A helical minibinder against an Ignatzschineria nucleotide pyrophosphohydrolase

A tyrosine on a surface loop is the only aromatic residue at this site on the (deoxy)nucleoside triphosphate pyrophosphohydrolase from Ignatzschineria. The rest of the site includes aliphatic side chains, several lysines and a cluster of glutamates. No experiments stand behind this account: the structures and the effects on binding are all computed.

The target sequence: MTKKTINVVAAAIFDQNNHLFCALRSDKMSLPGYWELPGGKIEPNESPVQALIREIKEELSCSITVGNHIHTHLHEYKAINVNLMVYSASINEGEIILKEHESGVWLPTSKIEELNWAPADIPAIKKITSLYK

The starting binder, 79 residues long: QESEEERRARRRVRRVKRMLNNNFPFIFDLLEEVDPELFEEFDRLFDELWNAPEEEAGEKAQKIEDLMEKHPDIFKQAR

Predicted complex (target, then binder):
Amino acid sequence: MTKKTINVVAAAIFDQNNHLFCALRSDKMSLPGYWELPGGKIEPNESPVQALIREIKEELSCSITVGNHIHTHLHEYKAINVNLMVYSASINEGEIILKEHESGVWLPTSKIEELNWAPADIPAIKKITSLYK
Amino acid sequence: QESEEERRARRRVRRVKRMLNNNFPFIFDLLEEVDPELFEEFDRLFDELWNAPEEEAGEKAQKIEDLMEKHPDIFKQAR
């Protein structure tokens, strides 16, 4: 059996002040206490955009408009790989209500590298700070 | 109109997929290290769940929950 690669999408959600939504992983998740961009696995017959809209509705209870692709990072775990595709997004309906995460904060991009990000998210976070200076 | 049993199955699928979404890389890594036979069973069930048609997904989700209940120390450790 070859080592499988699982395709995952995540949202860099920006508000009207260009602050990024950062989600804190709860004790119900692996890597509790690490920060992440919310998202999840792409299901069969979904485009990345469709998957992202579905995941954000499930995790944050709101509707988003998906913007540009920001970064794709192949993250190598021991048994599998995760191909993490990050897109920009904005909320178009509703408000964030956390279903899984312990908390969330809106931060200017100048401050986001101060958070303890999950390792898989770090390349996207560096890309975001580079693009949104 | 959807029956109560069908609603319960759909909620189970959503719950299991959410749990996997939050944890799957670490579950795979731990199982490969400590129990290769369980790894192969989990890997098969994982693929079956995500590829199952709607009417079969509830059964696939139940099999994953049953597997995890048989091995609570391992699956709690992966969290």
């Amino acid at each position: 059996m070859t080592k499988k690669t699982i395709n995952v999408v995540a949202a860099a959600i920006f508000d009207q002040n260009n602050h990024l939504f950062c989600a804190l992983r709860s004790d119900k998740m692996s890597l509790p206490g690490y920060w992440e961009l919310p998202g999840g696995k792409i299901e069969p017959n979904e485009s990345p955009v469709q998957a992202l809209i579905r995941e954000i509705k499930e995790e944050l209870s709101c509707s988003i408009t998906v913007g540009n692709h920001i970064h794709t990072h192949l993250h190598e775990y021991k048994a599998i790989n995760v191909n993490l595709m990050v897109y920009s997004a904005s909320i178009n309906e509703g408000e964030i209500i956390l279903k899984e995460h312990e908390s969330g904060v809106w931060l200017p991009t100048s401050k986001i590298e101060e958070l303890n990000w999950a390792p898989a998210d770090i390349p996207a976070i560096k890309k975001i700070t580079s693009l949104y200076k | 109109q959807e029956s109560e049993e069908e609603r319960r199955a759909r909620r189970r699928v959503r719950r299991v997929k959410r749990m996997l979404n939050n944890n799957f890389p670490f579950i795979f890594d731990l199982l490969e290290e400590v129990d290769p036979e369980l790894f192969e069973e989990f890997d098969r069930l994982f693929d079956e769940l995500w590829n199952a048609p709607e009417e079969e997904a509830g059964e696939k989700a139940q099999k994953i929950e049953d597997l995890m209940e048989k091995h609570p120390d391992i699956f709690k450790q992966a969290r």

In the starting model, the binder's first helix makes most of the contacts, with charged residues such as Arg18 followed by asparagines and phenylalanines. Its second helix lies against the target around Lys4, Lys41 and Ala79. Each step makes one or more swaps in the current lead, initially this design, and is compared with it.

Step 1. Per the model, p.Asn22Arg, p.Glu32Leu and p.Phe46Val together probably impair recognition of the target severely. In the lead, binder Asn22 hydrogen-bonds to target Arg25, Ser30 and Glu100 and rests on Met29. Binder Glu32 touches target Ala79, while Phe46 covers target Ile6 and Lys41. The variant has no reliable placement. A long cation near Arg25 or the loss of an aromatic ring could each hurt, but the swaps cannot be separated.

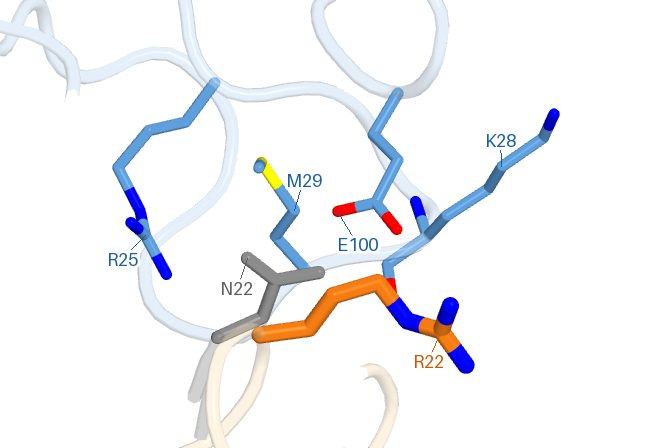
The p.Asn22Arg swap near target Arg25, Lys28, Met29 and Glu100, with the old side chain gray, the new one orange and target residues blue. Here and below, any dashes link polar atoms that lie close in one sampled model; the text counts only contacts that most of the models share.

Step 2. With p.Phe26Gln, the binder is predicted to bind the target more readily. The phenylalanine lay against target Ser30, Leu31 and Tyr77. Glutamine gives up the leucine and tyrosine but stays on Ser30 and hydrogen-bonds to it, which suggests that an amide suits this polar loop residue better than a ring does. This variant becomes the current lead.

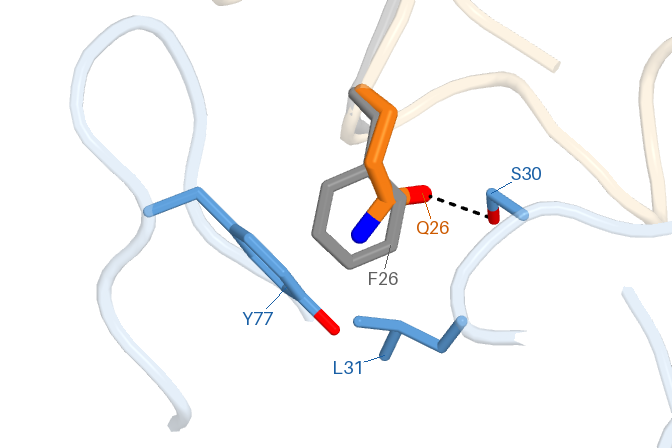
The p.Phe26Gln swap with target Ser30, Leu31 and Tyr77.

Step 3. Next comes p.Phe24Glu, a large predicted regression from the current lead. Binder Phe24 sits in a hydrophobic patch formed by target Ile6, Val8, Ile80 and Val82, of which glutamate reaches only Ile6. Binder Asn21 also loses its hydrogen bond to the target's Gly39 backbone, while binder Phe28 picks up target Lys4. The likely cost is leaving the patch poorly covered, with a carboxylate that prefers water beside it.

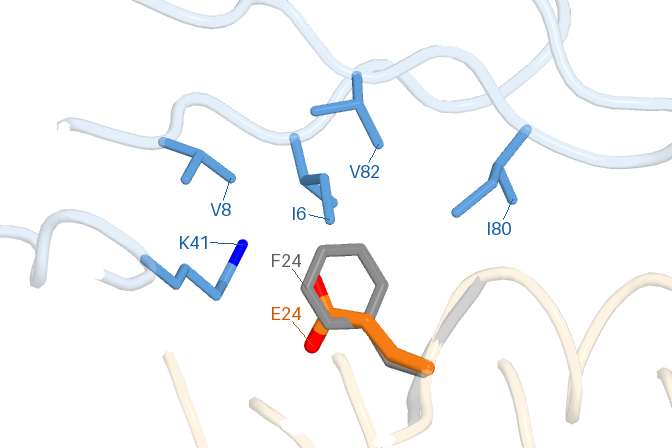
The p.Phe24Glu swap with target Ile6, Val8, Lys41, Ile80 and Val82.

Step 4. When you put p.Trp50Tyr into the binder, predicted affinity falls sharply. The tryptophan, on the second helix, lies against target Lys41 and Glu43, whose methylene groups offer a surface for a flat ring. The tyrosine variant yields no trustworthy pose, so the contacts cannot tell us why such a conservative swap costs so much here.

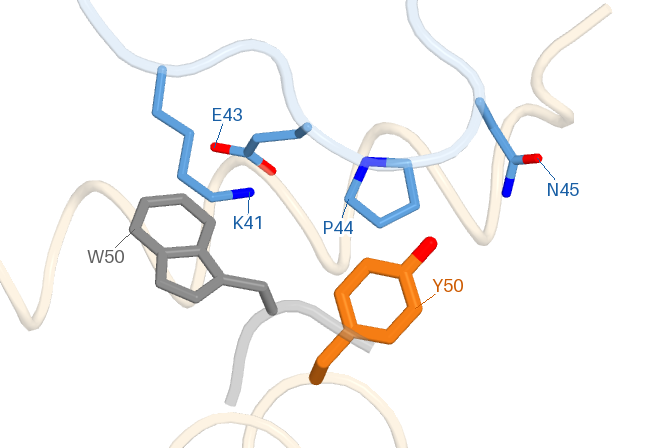
The p.Trp50Tyr variant laid onto the earlier design's pose, with target Lys41, Glu43, Pro44 and Asn45.

Step 5. According to the model, p.Phe28Tyr, p.Trp50Tyr and p.Met68Val together probably enhance recognition. Binder Tyr28 keeps the phenylalanine's contact with target Ile80 and adds a hydrogen bond to Lys4. Tyr50 now lies on target Lys41 and Glu43 as tryptophan did, so its effect evidently depends on context. Position 68, on the third helix, has no lasting target contact either way. The new hydrogen bond is a plausible contributor, but is never tested alone. All three swaps pass into the current lead.

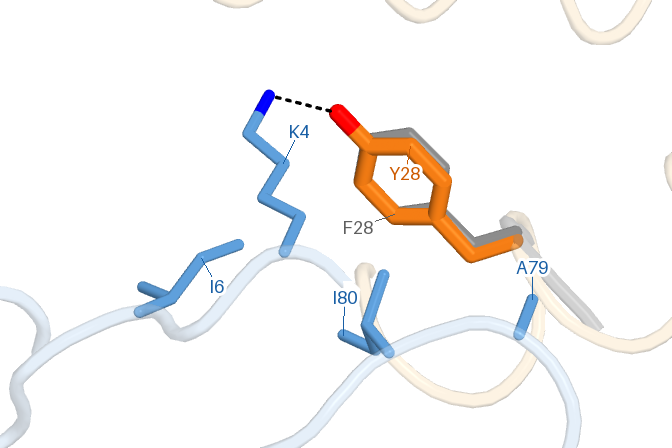
The p.Phe28Tyr swap with target Lys4, Ile6, Ala79 and Ile80.

Step 6. Carrying p.Glu33Met, the binder is expected to bind much less readily. Binder Glu33 only grazes target Lys78, yet the methionine variant cannot be placed with confidence. Lost attraction to the lysine may play a part, though so faint a contact hardly explains so large a drop.

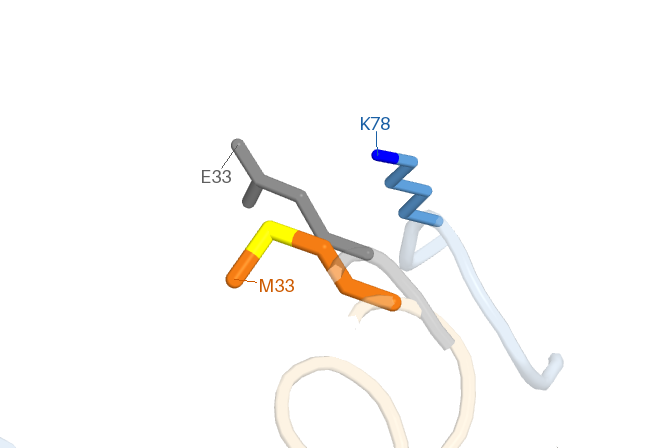
The p.Glu33Met swap beside target Lys78.

Step 7. Now p.Phe24Glu is tried in the newer lead, and the prediction is a steep regression. Glutamate again holds only target Ile6 out of the hydrophobic patch. Binder Tyr28 trades its hydrogen bond to target Lys4 for simple packing, and a like-charge approach between binder Arg18 and target Arg54 disappears. Any relief from that apparently cannot make up for the missing ring.

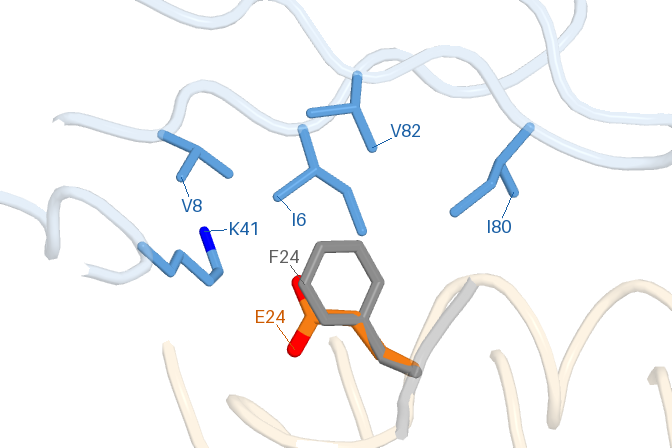
The p.Phe24Glu swap among target Ile6, Val8, Lys41, Ile80 and Val82.

Step 8. Put in p.Phe24Ala, p.Glu33Tyr and p.Tyr50His, and computed affinity drops a long way. No dependable complex emerges. Alanine is presumably too small to cover the target patch under Phe24, but the binder also loses its acid near target Lys78 and has a smaller ring for target Lys41 and Glu43. Any of these could contribute.

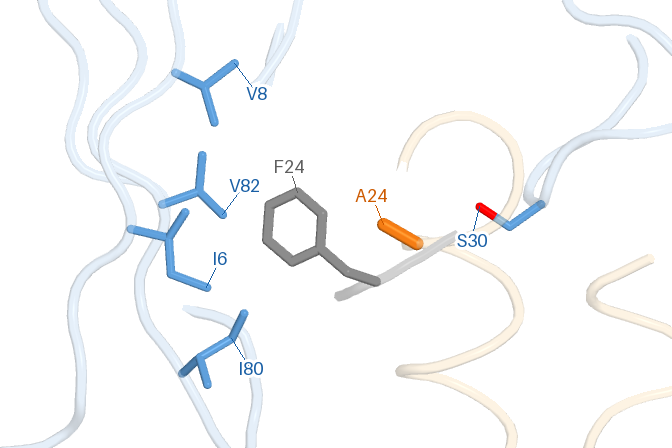
The p.Phe24Ala swap, with the variant laid onto the earlier design's pose, near target Ile6, Val8, Ser30, Ile80 and Val82.

Step 9. The model suggests that p.Ser3Thr, p.Phe24Glu and p.Phe39Leu together greatly impair recognition. Binder position 3 makes no persistent target contact as either residue, and Glu24 once more touches only target Ile6. Binder Leu39 meets target Met1, whereas the phenylalanine lay on Ala79, and binder Arg18 gains a salt bridge to target Glu100. Step 7 shows that the glutamate alone can produce a drop of this kind, so we learn little about its companions.

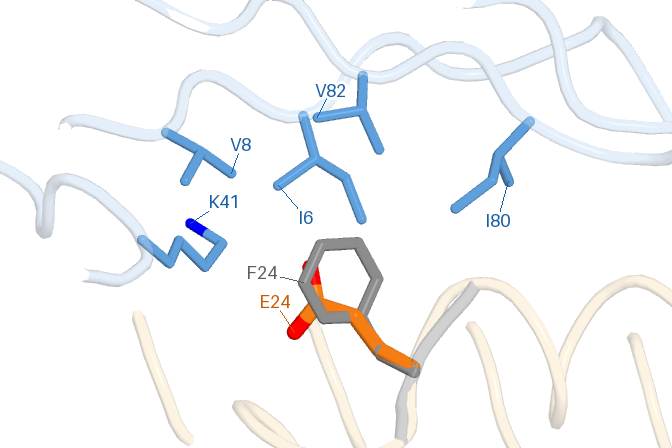
The p.Phe24Glu swap shown against target Ile6, Val8, Lys41, Ile80 and Val82.

Step 10. Given p.Phe39Trp, the binder is predicted to engage the target far less readily. Binder Phe39, on the second helix, rests on target Ala79. The bulkier indole may fit poorly against that loop or the binder's own helices, but without a credible pose for the variant this remains a guess.

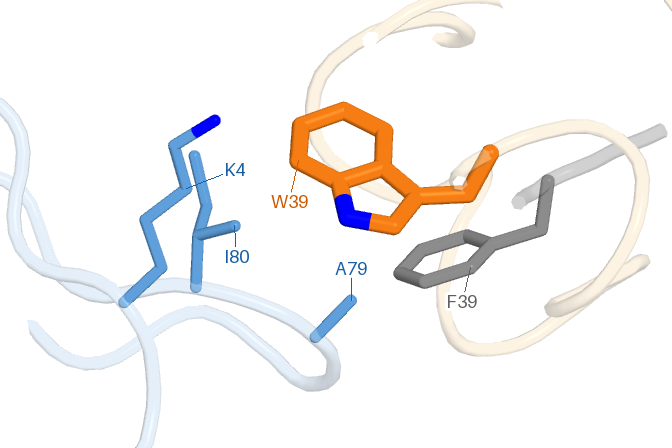
The p.Phe39Trp variant laid onto the earlier design's pose, with target Lys4, Ala79 and Ile80.

Step 11. The combination of p.Asn21Tyr, p.Gln26Glu and p.Asp43Tyr is modelled as a major regression from the current lead. In the lead, binder Asn21 sits on target Gly40 and hydrogen-bonds to the backbone of Gly39 and Lys41. Binder Gln26 bonds to target Ser30, and Asp43 forms a salt bridge with target Lys4. The variant's position is unresolved. Tyrosine is unlikely to reproduce either the compact backbone bonding or the salt bridge, though no swap can be singled out.

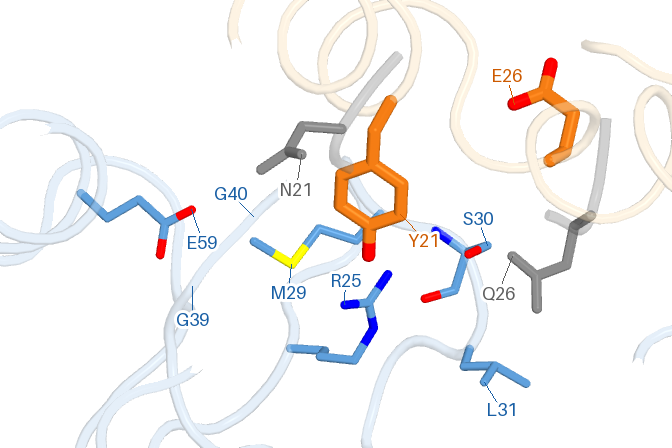
The p.Asn21Tyr and p.Gln26Glu swaps, with the variant laid onto the earlier design's pose, near target Arg25, Met29, Ser30, Leu31, Gly39, Gly40 and Glu59.

Step 12. When p.Phe24Lys, p.Glu32Leu and p.Glu33Ser go in, expected affinity falls steeply. The model finds no convincing arrangement. Lysine would bring a charge to the target's hydrophobic patch, much as glutamate did. The binder also loses the acids beside target Ala79 and Lys78, so the result cannot be assigned to position 24 alone.

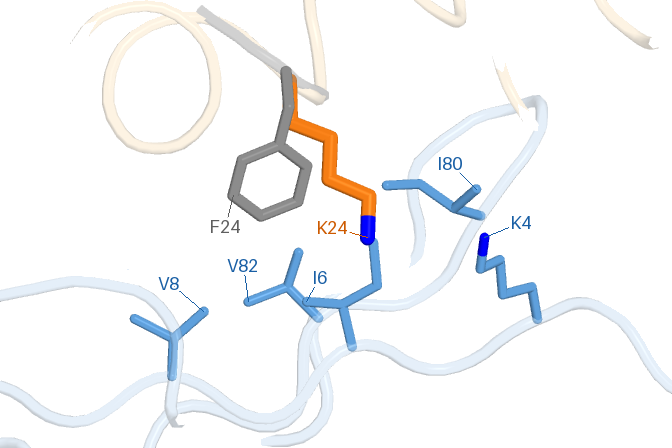
The p.Phe24Lys swap, with the variant laid onto the earlier design's pose, near target Lys4, Ile6, Val8, Ile80 and Val82.

Step 13. By the model's account, p.Asn21Thr, p.Tyr50Gln and p.Arg79His probably weaken recognition badly. Threonine lacks the amide that reaches the target's Gly39 and Lys41 backbone, and glutamine has no ring to lay on target Lys41 and Glu43. Histidine shortens the binder's last residue, which had touched target Lys28 and Met29. With no reliable pose, these possible costs cannot be weighed separately.

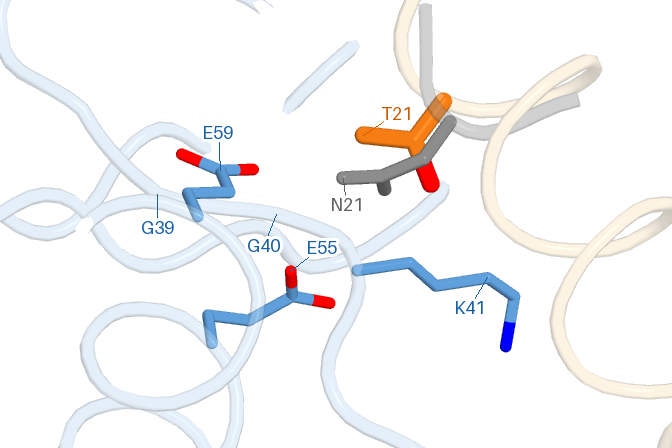
The p.Asn21Thr swap, with the variant laid onto the earlier design's pose, near target Gly39, Gly40, Lys41, Glu55 and Glu59.

Step 14. With p.Phe39Leu on its own, the binder is computed to bind much less readily. The phenylalanine's contact with target Ala79 gives way to an uncertain placement of the whole binder. Since both a larger and a smaller hydrophobic residue fare badly, the particular shape of the phenyl ring may matter.

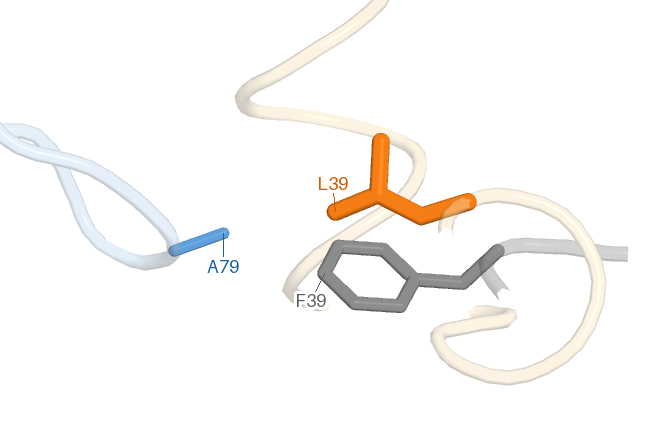
The p.Phe39Leu variant laid onto the earlier design's pose, beside target Ala79.

Step 15. Next are p.Gln26Leu, p.Asp29Gln and p.Phe39Val, predicted to fall far behind the current lead. The variant has no well-defined pose. Leucine's side chain cannot hydrogen-bond to target Ser30. Binder Asp29 had lain against target Tyr77 and Lys78 while bonding to the backbone of Lys78 and Ala79, a geometry the longer, neutral glutamine may miss. Valine removes the ring at binder position 39, so there are several candidate causes.

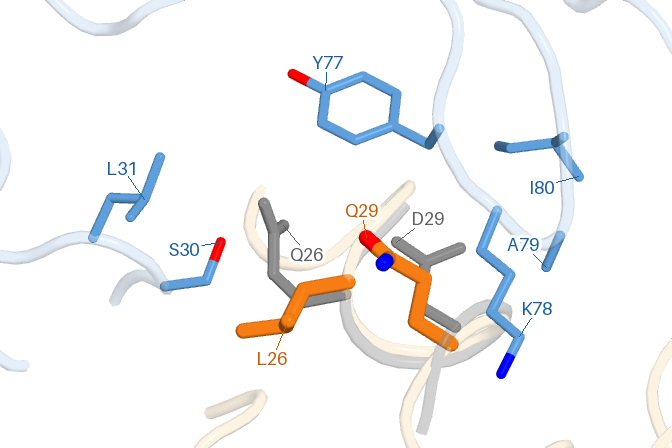
The p.Asp29Gln and p.Gln26Leu swaps with target Ser30, Leu31, Tyr77, Lys78, Ala79 and Ile80.

Step 16. When you introduce p.Ala9Gly, predicted affinity falls substantially. Neither residue makes a steady target contact, and the only difference noted is that binder Gln26 gains a contact with target Leu31. The interface does not explain the result, although glycine's flexibility might destabilize the binder's first helix.

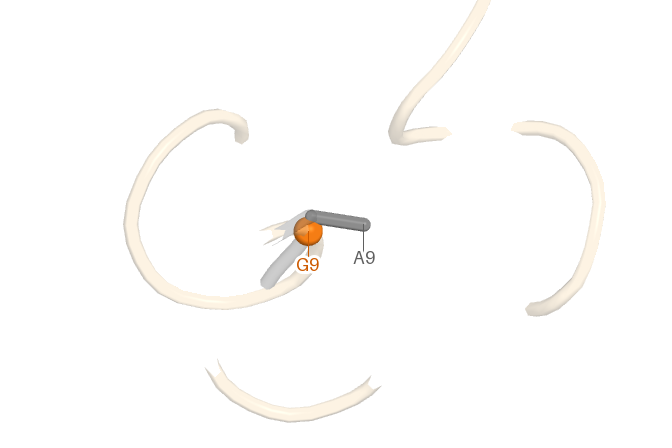
The p.Ala9Gly swap, with no target residue close enough to be drawn.

The best design overall is the one from step 5, carrying p.Phe26Gln, p.Phe28Tyr, p.Trp50Tyr and p.Met68Val. It is predicted to be far better than the starting binder, and its interface is modelled with confidence.

Its sequence: QESEEERRARRRVRRVKRMLNNNFPQIYDLLEEVDPELFEEFDRLFDELYNAPEEEAGEKAQKIEDLVEKHPDIFKQAR

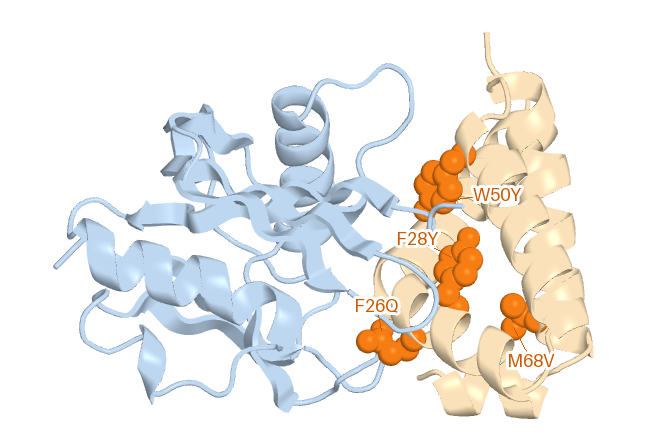
The whole final complex, with the target pale blue, the binder pale orange and side chains that differ from the start as orange spheres.

For this target, the predictions favor a hydrophobic anchor surrounded by well-placed polar groups. Binder Phe24 covers target Ile6, Val8, Ile80 and Val82, and Phe39 rests on target Ala79. At binder position 26, glutamine bonding to target Ser30 is preferred over phenylalanine. The favored design also has Tyr28 reaching target Lys4, and rings at 46 and 50 along target Lys41, with tyrosine at 50 succeeding only alongside Tyr28 and Val68.

Other contacts look worth keeping, though none is tested in isolation. Binder Asn21, Asn22, Asn23 and Asp29 make hydrogen bonds involving the target's backbone. Binder Lys17 pairs with target Glu43, Arg18 with Glu55, Glu58 and Glu59, and Asp43 and Asp47 with Lys4. The predictions argue against a charge at binder position 24, against resizing Phe39, and against treating Glu33 or Ala9 as free to change merely because they make little or no contact with the target.